# Side-chain chemistry of a minibinder against a tautomerase-like protein

The site on this bacterial 4-oxalocrotonate tautomerase-like domain-containing protein posed a mixed chemical problem. Leucine and phenylalanine side chains lay among aspartates, an arginine and small polar groups, so a binder had to cover greasy surface while accommodating the charges beside it.

Target sequence: MPITVHATEGVLSGDAEQQVFAELTHAFLNRHQLVGNAFLTPNVIGEINVIPKGKSFAGGKPNDIVVIELKVPSFALATPEQKQGFVADATEIVSRATGGRHPKERIFVNMVHAIDGLWGIAGTTYTNTDLLDAVGRAG

Starting binder, 92 residues: HEDEYSEKGLKAMVRQFLLMILGAPDNEEREKLIKEVVKRLKKLAKKSNNKYNRRVLYALVEVLEENPEDIPGYSLDELVKKVEDAVKKYAR

Modelled complex:
């Protein structure tokens, strides 16, 4: 489950980045009540993409932004409550990591659900029922 | 170990299957999803050598098959309670 953070240069410090991804990973697992699940935990992965100054835009004009993207199987964040909860968590995590200097109005969260069976790990495709079996076996 | 679920793991599976079904975008997609989940649960139960695991998996099947059209009217906690009650029915 990749969590990608796109942030304009200078918005997140290097020290904050690791803490942000630790907290995002915990928030994702917590919204599923799966904190500590041995299958899911290592498969919540993250990356940061730093956007050069002058290369991020809002309303077609240069501006500093943060975009948090998730690409997840469709069992994940399935309900409106789970979606809203993670969006709120992710926004607070990033806002706190910037010391509140970057306004929440310029923190965006979006999610893409993979079509069932189009989720691959280690050369194997997983359906939602395959993934949930793996979650159950891992305790 | 491979053919067993811990109690924690089994509860996690039940919750996640129910959450996925509750999250379906409409009744048509939910009904298709329920059929797929029931088919998989029956297969998993048949493979299990653990009596308690089979009892829980079949209890979830019962809850999903009884009145599938009513499922979106329940909360997660209400559906979990229905599964727990169904588990008790299979107790000896």
């Amino acid at each position: 489950m990749p969590i990608t953070v796109h942030a304009t240069e200078g918005v997140l410090s290097g020290d904050a980045e690791q803490q942000v991804f630790a907290e995002l990973t915990h928030a994702f697992l917590n919204r599923h009540q799966l904190v500590g699940n041995a299958f899911l935990t290592p498969n919540v992965i993250g990356e940061i993409n730093v956007i050069p100054k002058g290369k991020s835009f809002a309303g077609g004009k240069p501006n500093d932004i943060v975009v948090i993207e998730l690409k997840v199987p469709s069992f994940a964040l399935a309900t409106p409550e789970q979606k809203q909860g993670f969006v709120a968590d992710a926004t607070e995590i990033v806002s706190r990591a910037t010391g509140g200097r970057h306004p929440k109005e310029r923190i965006f969260v979006n999610m893409v659900h993979a079509i069932d069976g189009l989720w691959g790990i280690a050369g194997t495709t997983y359906t939602n029922t395959d993934l949930l079996d793996a979650v159950g076996r891992a305790g | 170990h491979e053919d067993e679920y811990s109690e924690k793991g089994l509860k996690a599976m039940v919750r996640q299957f129910l959450l996925m079904i509750l999250g379906a975008p409409d009744n048509e997609e939910r009904e298709k999803l329920i059929k797929e989940v029931v088919k998989r649960l029956k297969k998993l139960a048949k493979k299990s050598n653990n009596k308690y695991n089979r009892r829980v998996l079949y209890a979830l099947v019962e809850v999903l098959e009884e009145n599938p059209e009513d499922i979106p009217g329940y909360s997660l906690d209400e559906l979990v309670k229905k599964v727990e009650d169904a588990v008790k029915k299979y107790a000896r």

All structures and binding effects here were calculated and would need confirming at the bench. A script chose the substitutions, and each variant was compared with its parent, the best design up to that point. Substituted positions always belong to the binder.

## E2V, E36D, L44Y

E2 sat in the binder's opening loop without a steady contact. On helix 2, E36 lay near the like-charged target D116, and L44 packed against target D133. The variant's predicted affinity came out far behind the parent's.

V2 only grazed the target, and D36 made no lasting contact. Y44 hydrogen-bonded to the target T129 backbone, but binder R40 lost its salt bridge to target D133, and binder Y5 its hydrogen bond to target R137. The larger ring may have crowded this region.

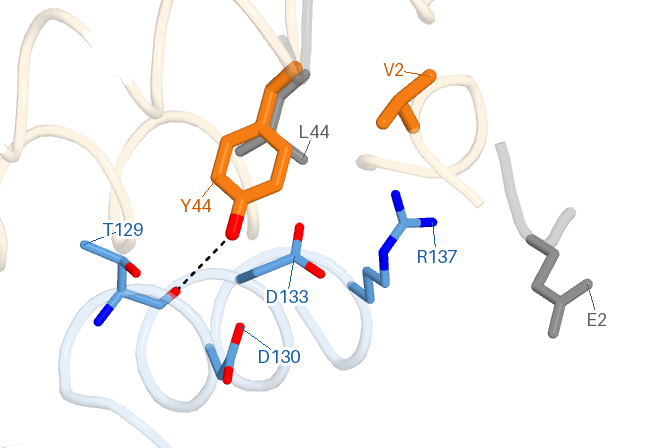
L44Y and E2V near target T129, D130, D133 and R137, with old side chains gray, new ones orange and target residues blue. The close-ups each come from a single predicted structure, whose polar contacts are dashed; the text counts only contacts that most of the models share.

## E4D, M20L, R40K, K42R

M20, on helix 1, packed against target F75 and N128. R40 hydrogen-bonded to target T129 and paired with D130 and D133. E4 brushed target R137, and K42 had no steady partner. Together, these substitutions reduced predicted binding.

K40 kept the D130 salt bridge but lost the other polar links, while D4 and R42 changed little. L20 touched the same residues as methionine, though its shorter, branched side chain may have fitted them less well. No single cause was isolated.

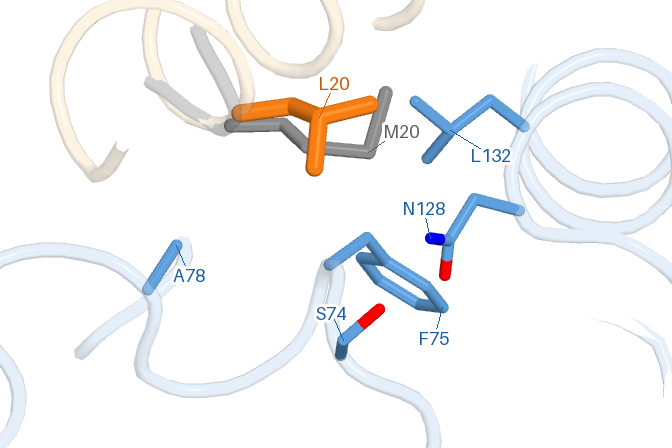
M20L beside target S74, F75, A78, N128 and L132.

## G9A, F17L, L19E

On helix 1, G9 lightly touched target G136 and G139, F17 packed against target T129 and L132, and L19 skimmed target A78, T79 and Q82. The outcome was a large predicted loss of binding.

No reliable bound arrangement emerged, so new contacts could not be read. Adding a methyl at a close approach, shrinking a nonpolar contact and introducing a charge were all possible causes.

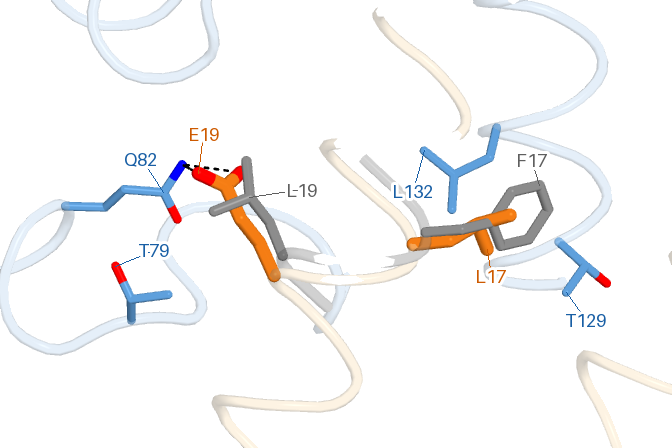
L19E and F17L with target T79, Q82, T129 and L132.

## Y5F, G9P, L19I

Y5, in the opening loop, hydrogen-bonded to target D133 and R137 and lay against G136 and R137. G9 and L19 made only light contacts. With these swaps, the design was predicted to be a much weaker binder.

Again the model could not place the binder with confidence. Proline lacks a backbone amide hydrogen and may have disturbed helix 1, although the other substitutions could also have contributed.

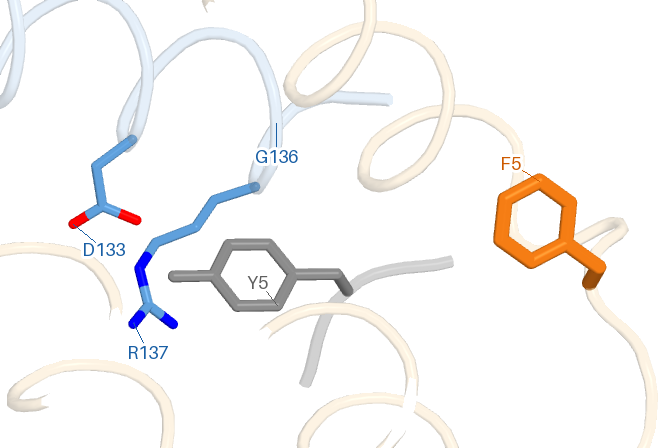
Y5F, laid onto the parent's pose, beside target D133, G136 and R137.

## M20W, L33R, V61A

M20 rested on target F75 and N128, whereas L33 on helix 2 and V61 on helix 3 had no steady target contact. In predicted affinity, this variant came out ahead and became the parent.

W20 kept methionine's partners and added packing and a hydrogen bond with target S74. Binder M13 also gained contact with target L132. R33 only grazed S74 and A61 made no contact, so the broad indole ring was the likeliest, though unproven, source of the gain.

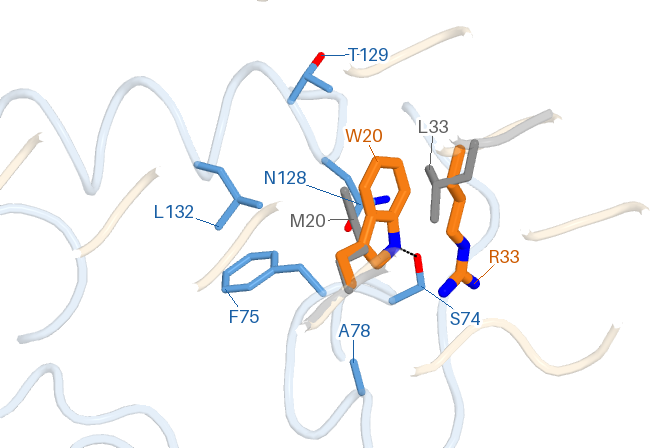
M20W and L33R with target S74, F75, A78, N128, T129 and L132.

## M13L, R15Y, W20Y

On helix 1, M13 packed against target L132 and G136, R15 hydrogen-bonded to target Q33, and W20 covered target S74, F75 and N128. The effect of these substitutions was to lower computed binding.

L13 lost G136, while Y15 and Y20 kept their packing but lost their hydrogen bonds. Contacts gained elsewhere apparently did not make up for a poorer fit along this helix.

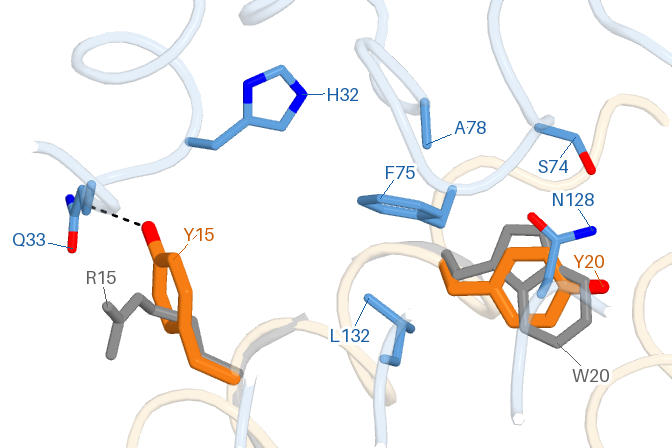
W20Y and R15Y with target H32, Q33, S74, F75 and N128.

## Y5H, E36N, R40L, L44F

Y5, R40 and L44 all met target D133, R40 also paired with target D130, and E36 lay near target D116. The result was a steep drop in predicted binding.

H5 packed without hydrogen bonds, N36 brushed target T129, and F44 stayed on D133. L40 packed on T129 but could form no salt bridges, and binder R15 and Q16 lost their hydrogen bonds to target Q33 and H32. Removing the positive charge beside two aspartates was probably costly.

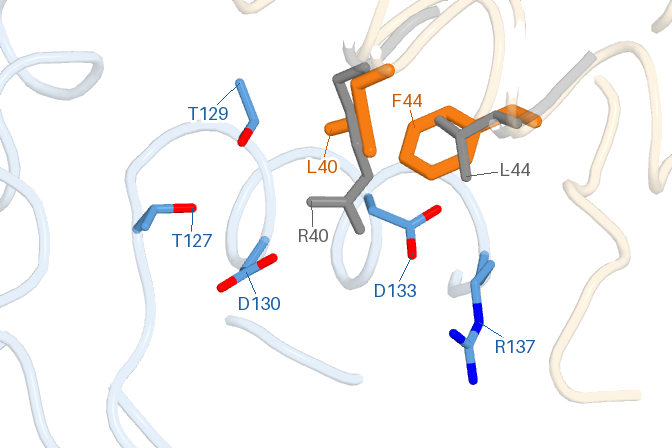
R40L and L44F near target T129, D130, D133 and R137.

## A12P, F17Y, L19R, R33W

A12 grazed target L34, and R33 grazed target S74. F17 packed on target T129 and L132, and L19 on target T79. Swapping in these residues left a far weaker binder in the prediction.

P12 packed on L34 and R19 hydrogen-bonded to target Q33, while W33 stayed peripheral. Y17 lost T129, and binder L44 lost target D133. A proline within helix 1, or a hydroxyl at the nonpolar position 17 contact, may have outweighed the additions.

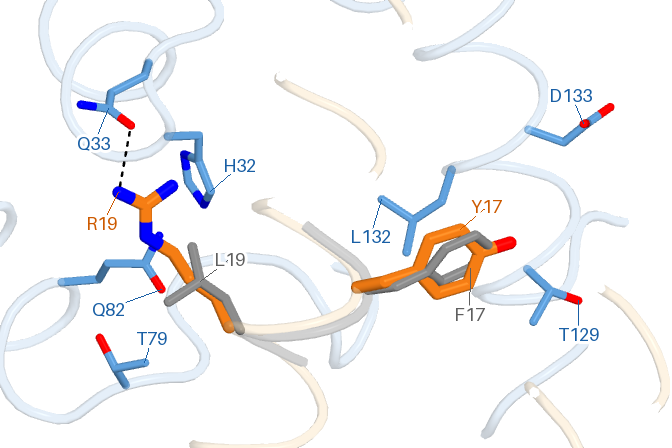
L19R and F17Y with target Q33, T79, Q82, T129 and L132.

## Y5H, S6K, M13T, L19M

Y5 bonded to target D133 and R137, and its loop neighbor S6 brushed target G139. M13 lay on target L132 and G136, and L19 on target T79. Modelled affinity fell well behind the parent's.

H5 and K6 made no steady contact, T13 hardly reached methionine's partners, and M19 retained T79. Losing packing at both positions 5 and 13 probably loosened this end of the interface.

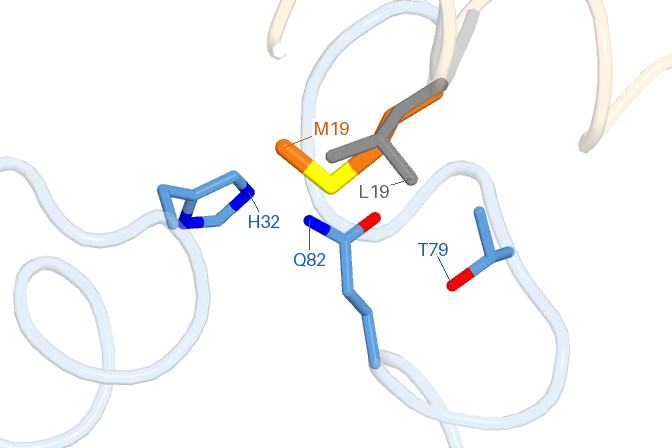
L19M beside target H32, T79 and Q82.

## Y5I, E36S, R40K

Y5 and R40 shared target D133, with Y5 also reaching R137 and R40 reaching T129 and D130. E36 sat near target D116. These substitutions left predicted binding about as it was, and the parent stayed.

I5 packed on R137 without hydrogen bonds, S36 skimmed T129, and K40 paired with both aspartates. This suggested that lysine could supply the charge and that the tyrosine's hydrogen bonds were dispensable.

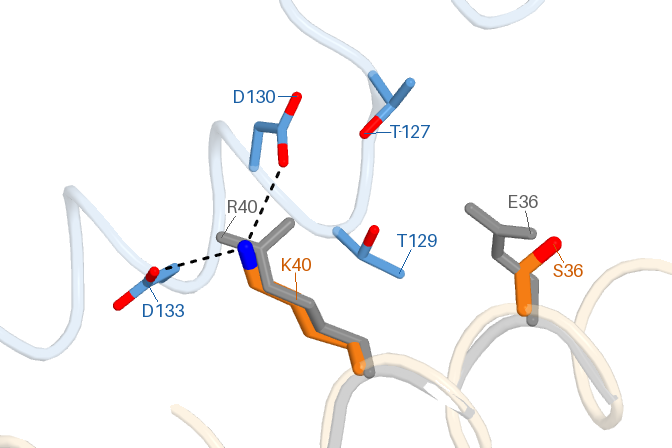
R40K and E36S near target T127, T129, D130 and D133.

## S6N, E36L, R40Y

S6 lightly touched target G139, E36 neighbored target D116, and R40 formed salt bridges with target D130 and D133. The computed outcome was a loss of binding.

N6 and L36 made only glancing contacts. Y40 packed on target T129 and hydrogen-bonded to D133, but a neutral hydroxyl was probably a poor replacement for a cation on this acidic patch.

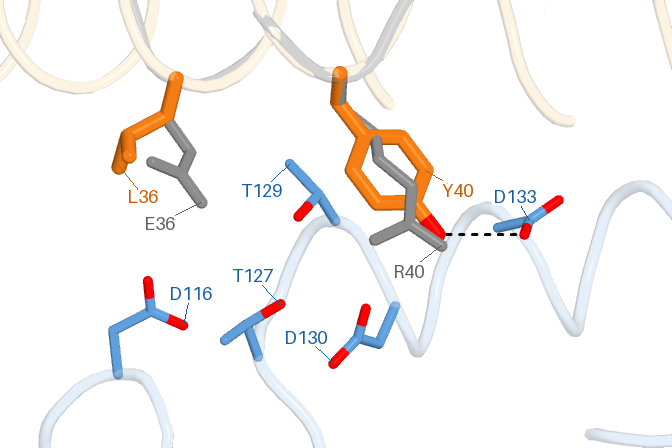
R40Y and E36L near target D116, T129, D130 and D133.

## A12L, R15H, R40K

A12 brushed target L34, R15 hydrogen-bonded to target Q33, and R40 engaged target T129, D130 and D133. With these swaps, the design was expected to bind much like the parent, which was kept.

L12 packed on L34, H15 scarcely reached Q33, and K40 kept a salt bridge only to D130. Gains and losses may have cancelled, or each may have been small.

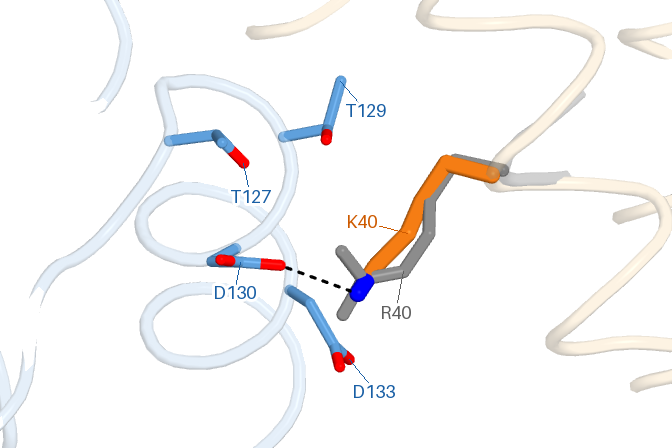
R40K beside target T127, T129, D130 and D133.

## Y5I, F17M, R40K, P72G

Y5 bonded to target D133 and R137, F17 lay on target T129 and L132, and R40 paired with the target aspartates. P72, on helix 4, had no steady contact. Predicted affinity came out about even, so the parent remained.

I5 packed on target G136 and R137, M17 kept L132, and K40 kept both salt bridges. G72 made no contact. Flexible, nonpolar methionine apparently served adequately in place of the ring.

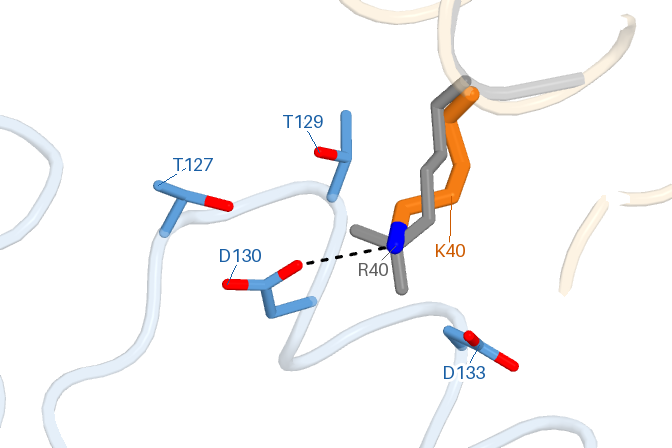
R40K with target T127, T129, D130 and D133.

## D3G, R33N, E36Q

The backbone of loop residue D3 hydrogen-bonded to target R137, R33 grazed target S74, and E36 lay near target D116. The substitutions did little to computed binding and were not carried forward.

Q36 replaced the like-charge pairing with a hydrogen bond to D116 and packed on target T129. G3 and N33 made no steady contact, and binder W20 lost its hydrogen bond to S74. These changes may have offset one another.

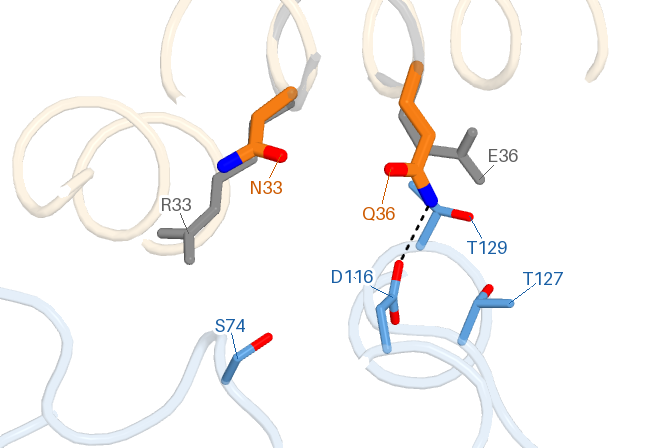
E36Q and R33N near target S74, D116, T127 and T129.

## D3V, K8I, W20S, E36N

D3 bonded to target R137 through its backbone, and K8 on helix 1 brushed target G139. W20 spanned target S74, F75 and N128, and E36 neighbored target D116. The outcome was lower predicted binding.

V3 packed on R137, while I8 and N36 touched the target only lightly. S20 retained just F75, so the surface uncovered by removing the indole was the most plausible cause.

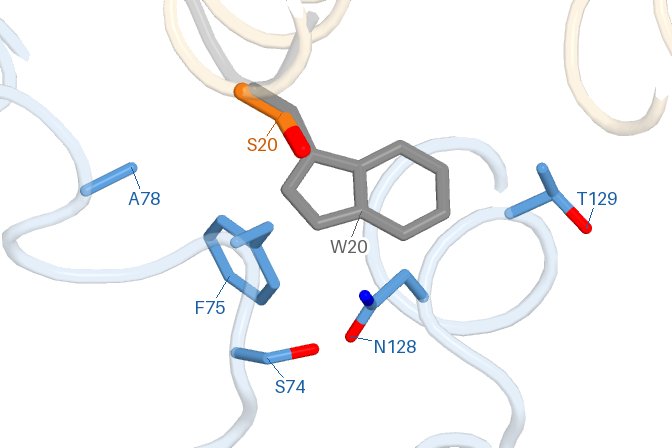
W20S beside target S74, F75, A78, N128 and T129.

## D3Y, A12Q, K32Y, R40K

D3 made its backbone bond to target R137, A12 grazed target L34, and R40 engaged target T129, D130 and D133. K32, on helix 2, had no steady partner. With these swaps, the design became a stronger predicted binder and the new parent.

Y32 packed against and hydrogen-bonded to target D116, and Q12 packed on L34. K40 kept the D130 salt bridge, while Y3 made no steady contact. Earlier R40K variants had shown no gain, so the added contacts at positions 32 and 12 were the likelier contributors, though neither was tested alone.

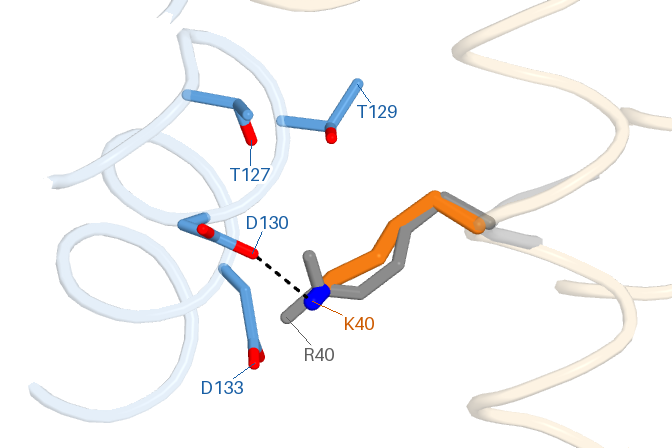
R40K near target T127, T129, D130 and D133.

## E4T, Y5I, K46R

E4 brushed target R137, Y5 hydrogen-bonded to target D133 and packed on G136 and R137, and K46 on helix 2 had no steady contact. Predicted affinity came out level with the parent's, and the substitutions were not kept.

T4 and R46 changed little, and I5 retained only G136. Binder Y3 took over the D133 hydrogen bond and R137 packing, and binder K40 gained a salt bridge to D133, which may have compensated.

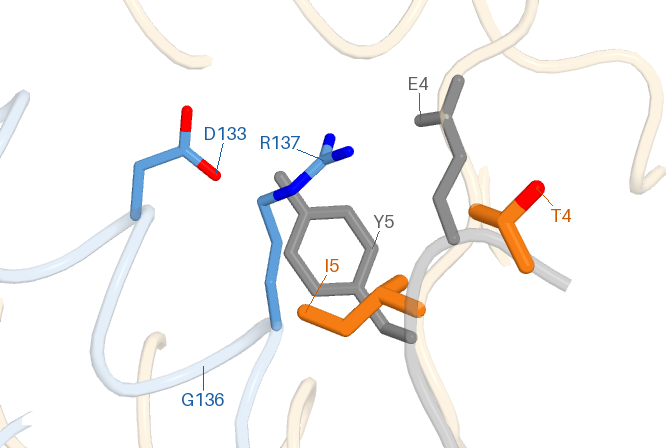
Y5I and E4T beside target D133, G136 and R137.

## The final design

The best design combined M20W, L33R and V61A with D3Y, A12Q, K32Y and R40K. It was predicted to bind better than the start, with a confidently modelled interface.

Final sequence: HEYEYSEKGLKQMVRQFLLWILGAPDNEEREYRIKEVVKKLKKLAKKSNNKYNRRVLYALAEVLEENPEDIPGYSLDELVKKVEDAVKKYAR

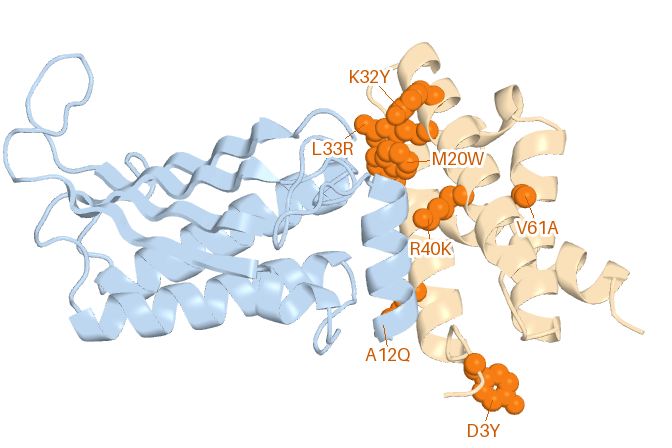
The final complex, with the target pale blue, the binder pale orange and side chains that differ from the start as orange spheres.

## What the predictions favored

On binder helix 1, the predictions favored tryptophan at 20 over target S74, F75 and N128, with methionine at 13 and phenylalanine or methionine at 17 against target L132. Binder Q16, never substituted, bonded to the target H32 backbone and packed on L34 and L132. Glutamine at 12 added contact with target L34.

On helix 2, they favored a positive residue at 40, lysine or arginine, facing target D130 and D133, and leucine at 44. Tyrosine at 32 offered a promising contact with target D116. Position 36 tolerated serine or glutamine, and loop position 5 accepted tyrosine or isoleucine.

The changes to avoid were proline in helix 1, smaller residues at 20, neutral residues at 40, aromatic rings at 44, histidine at 5, and replacement of G9, M13 or L19. Each appeared only in variants predicted to bind more weakly, but always alongside other substitutions, so their individual costs remained uncertain.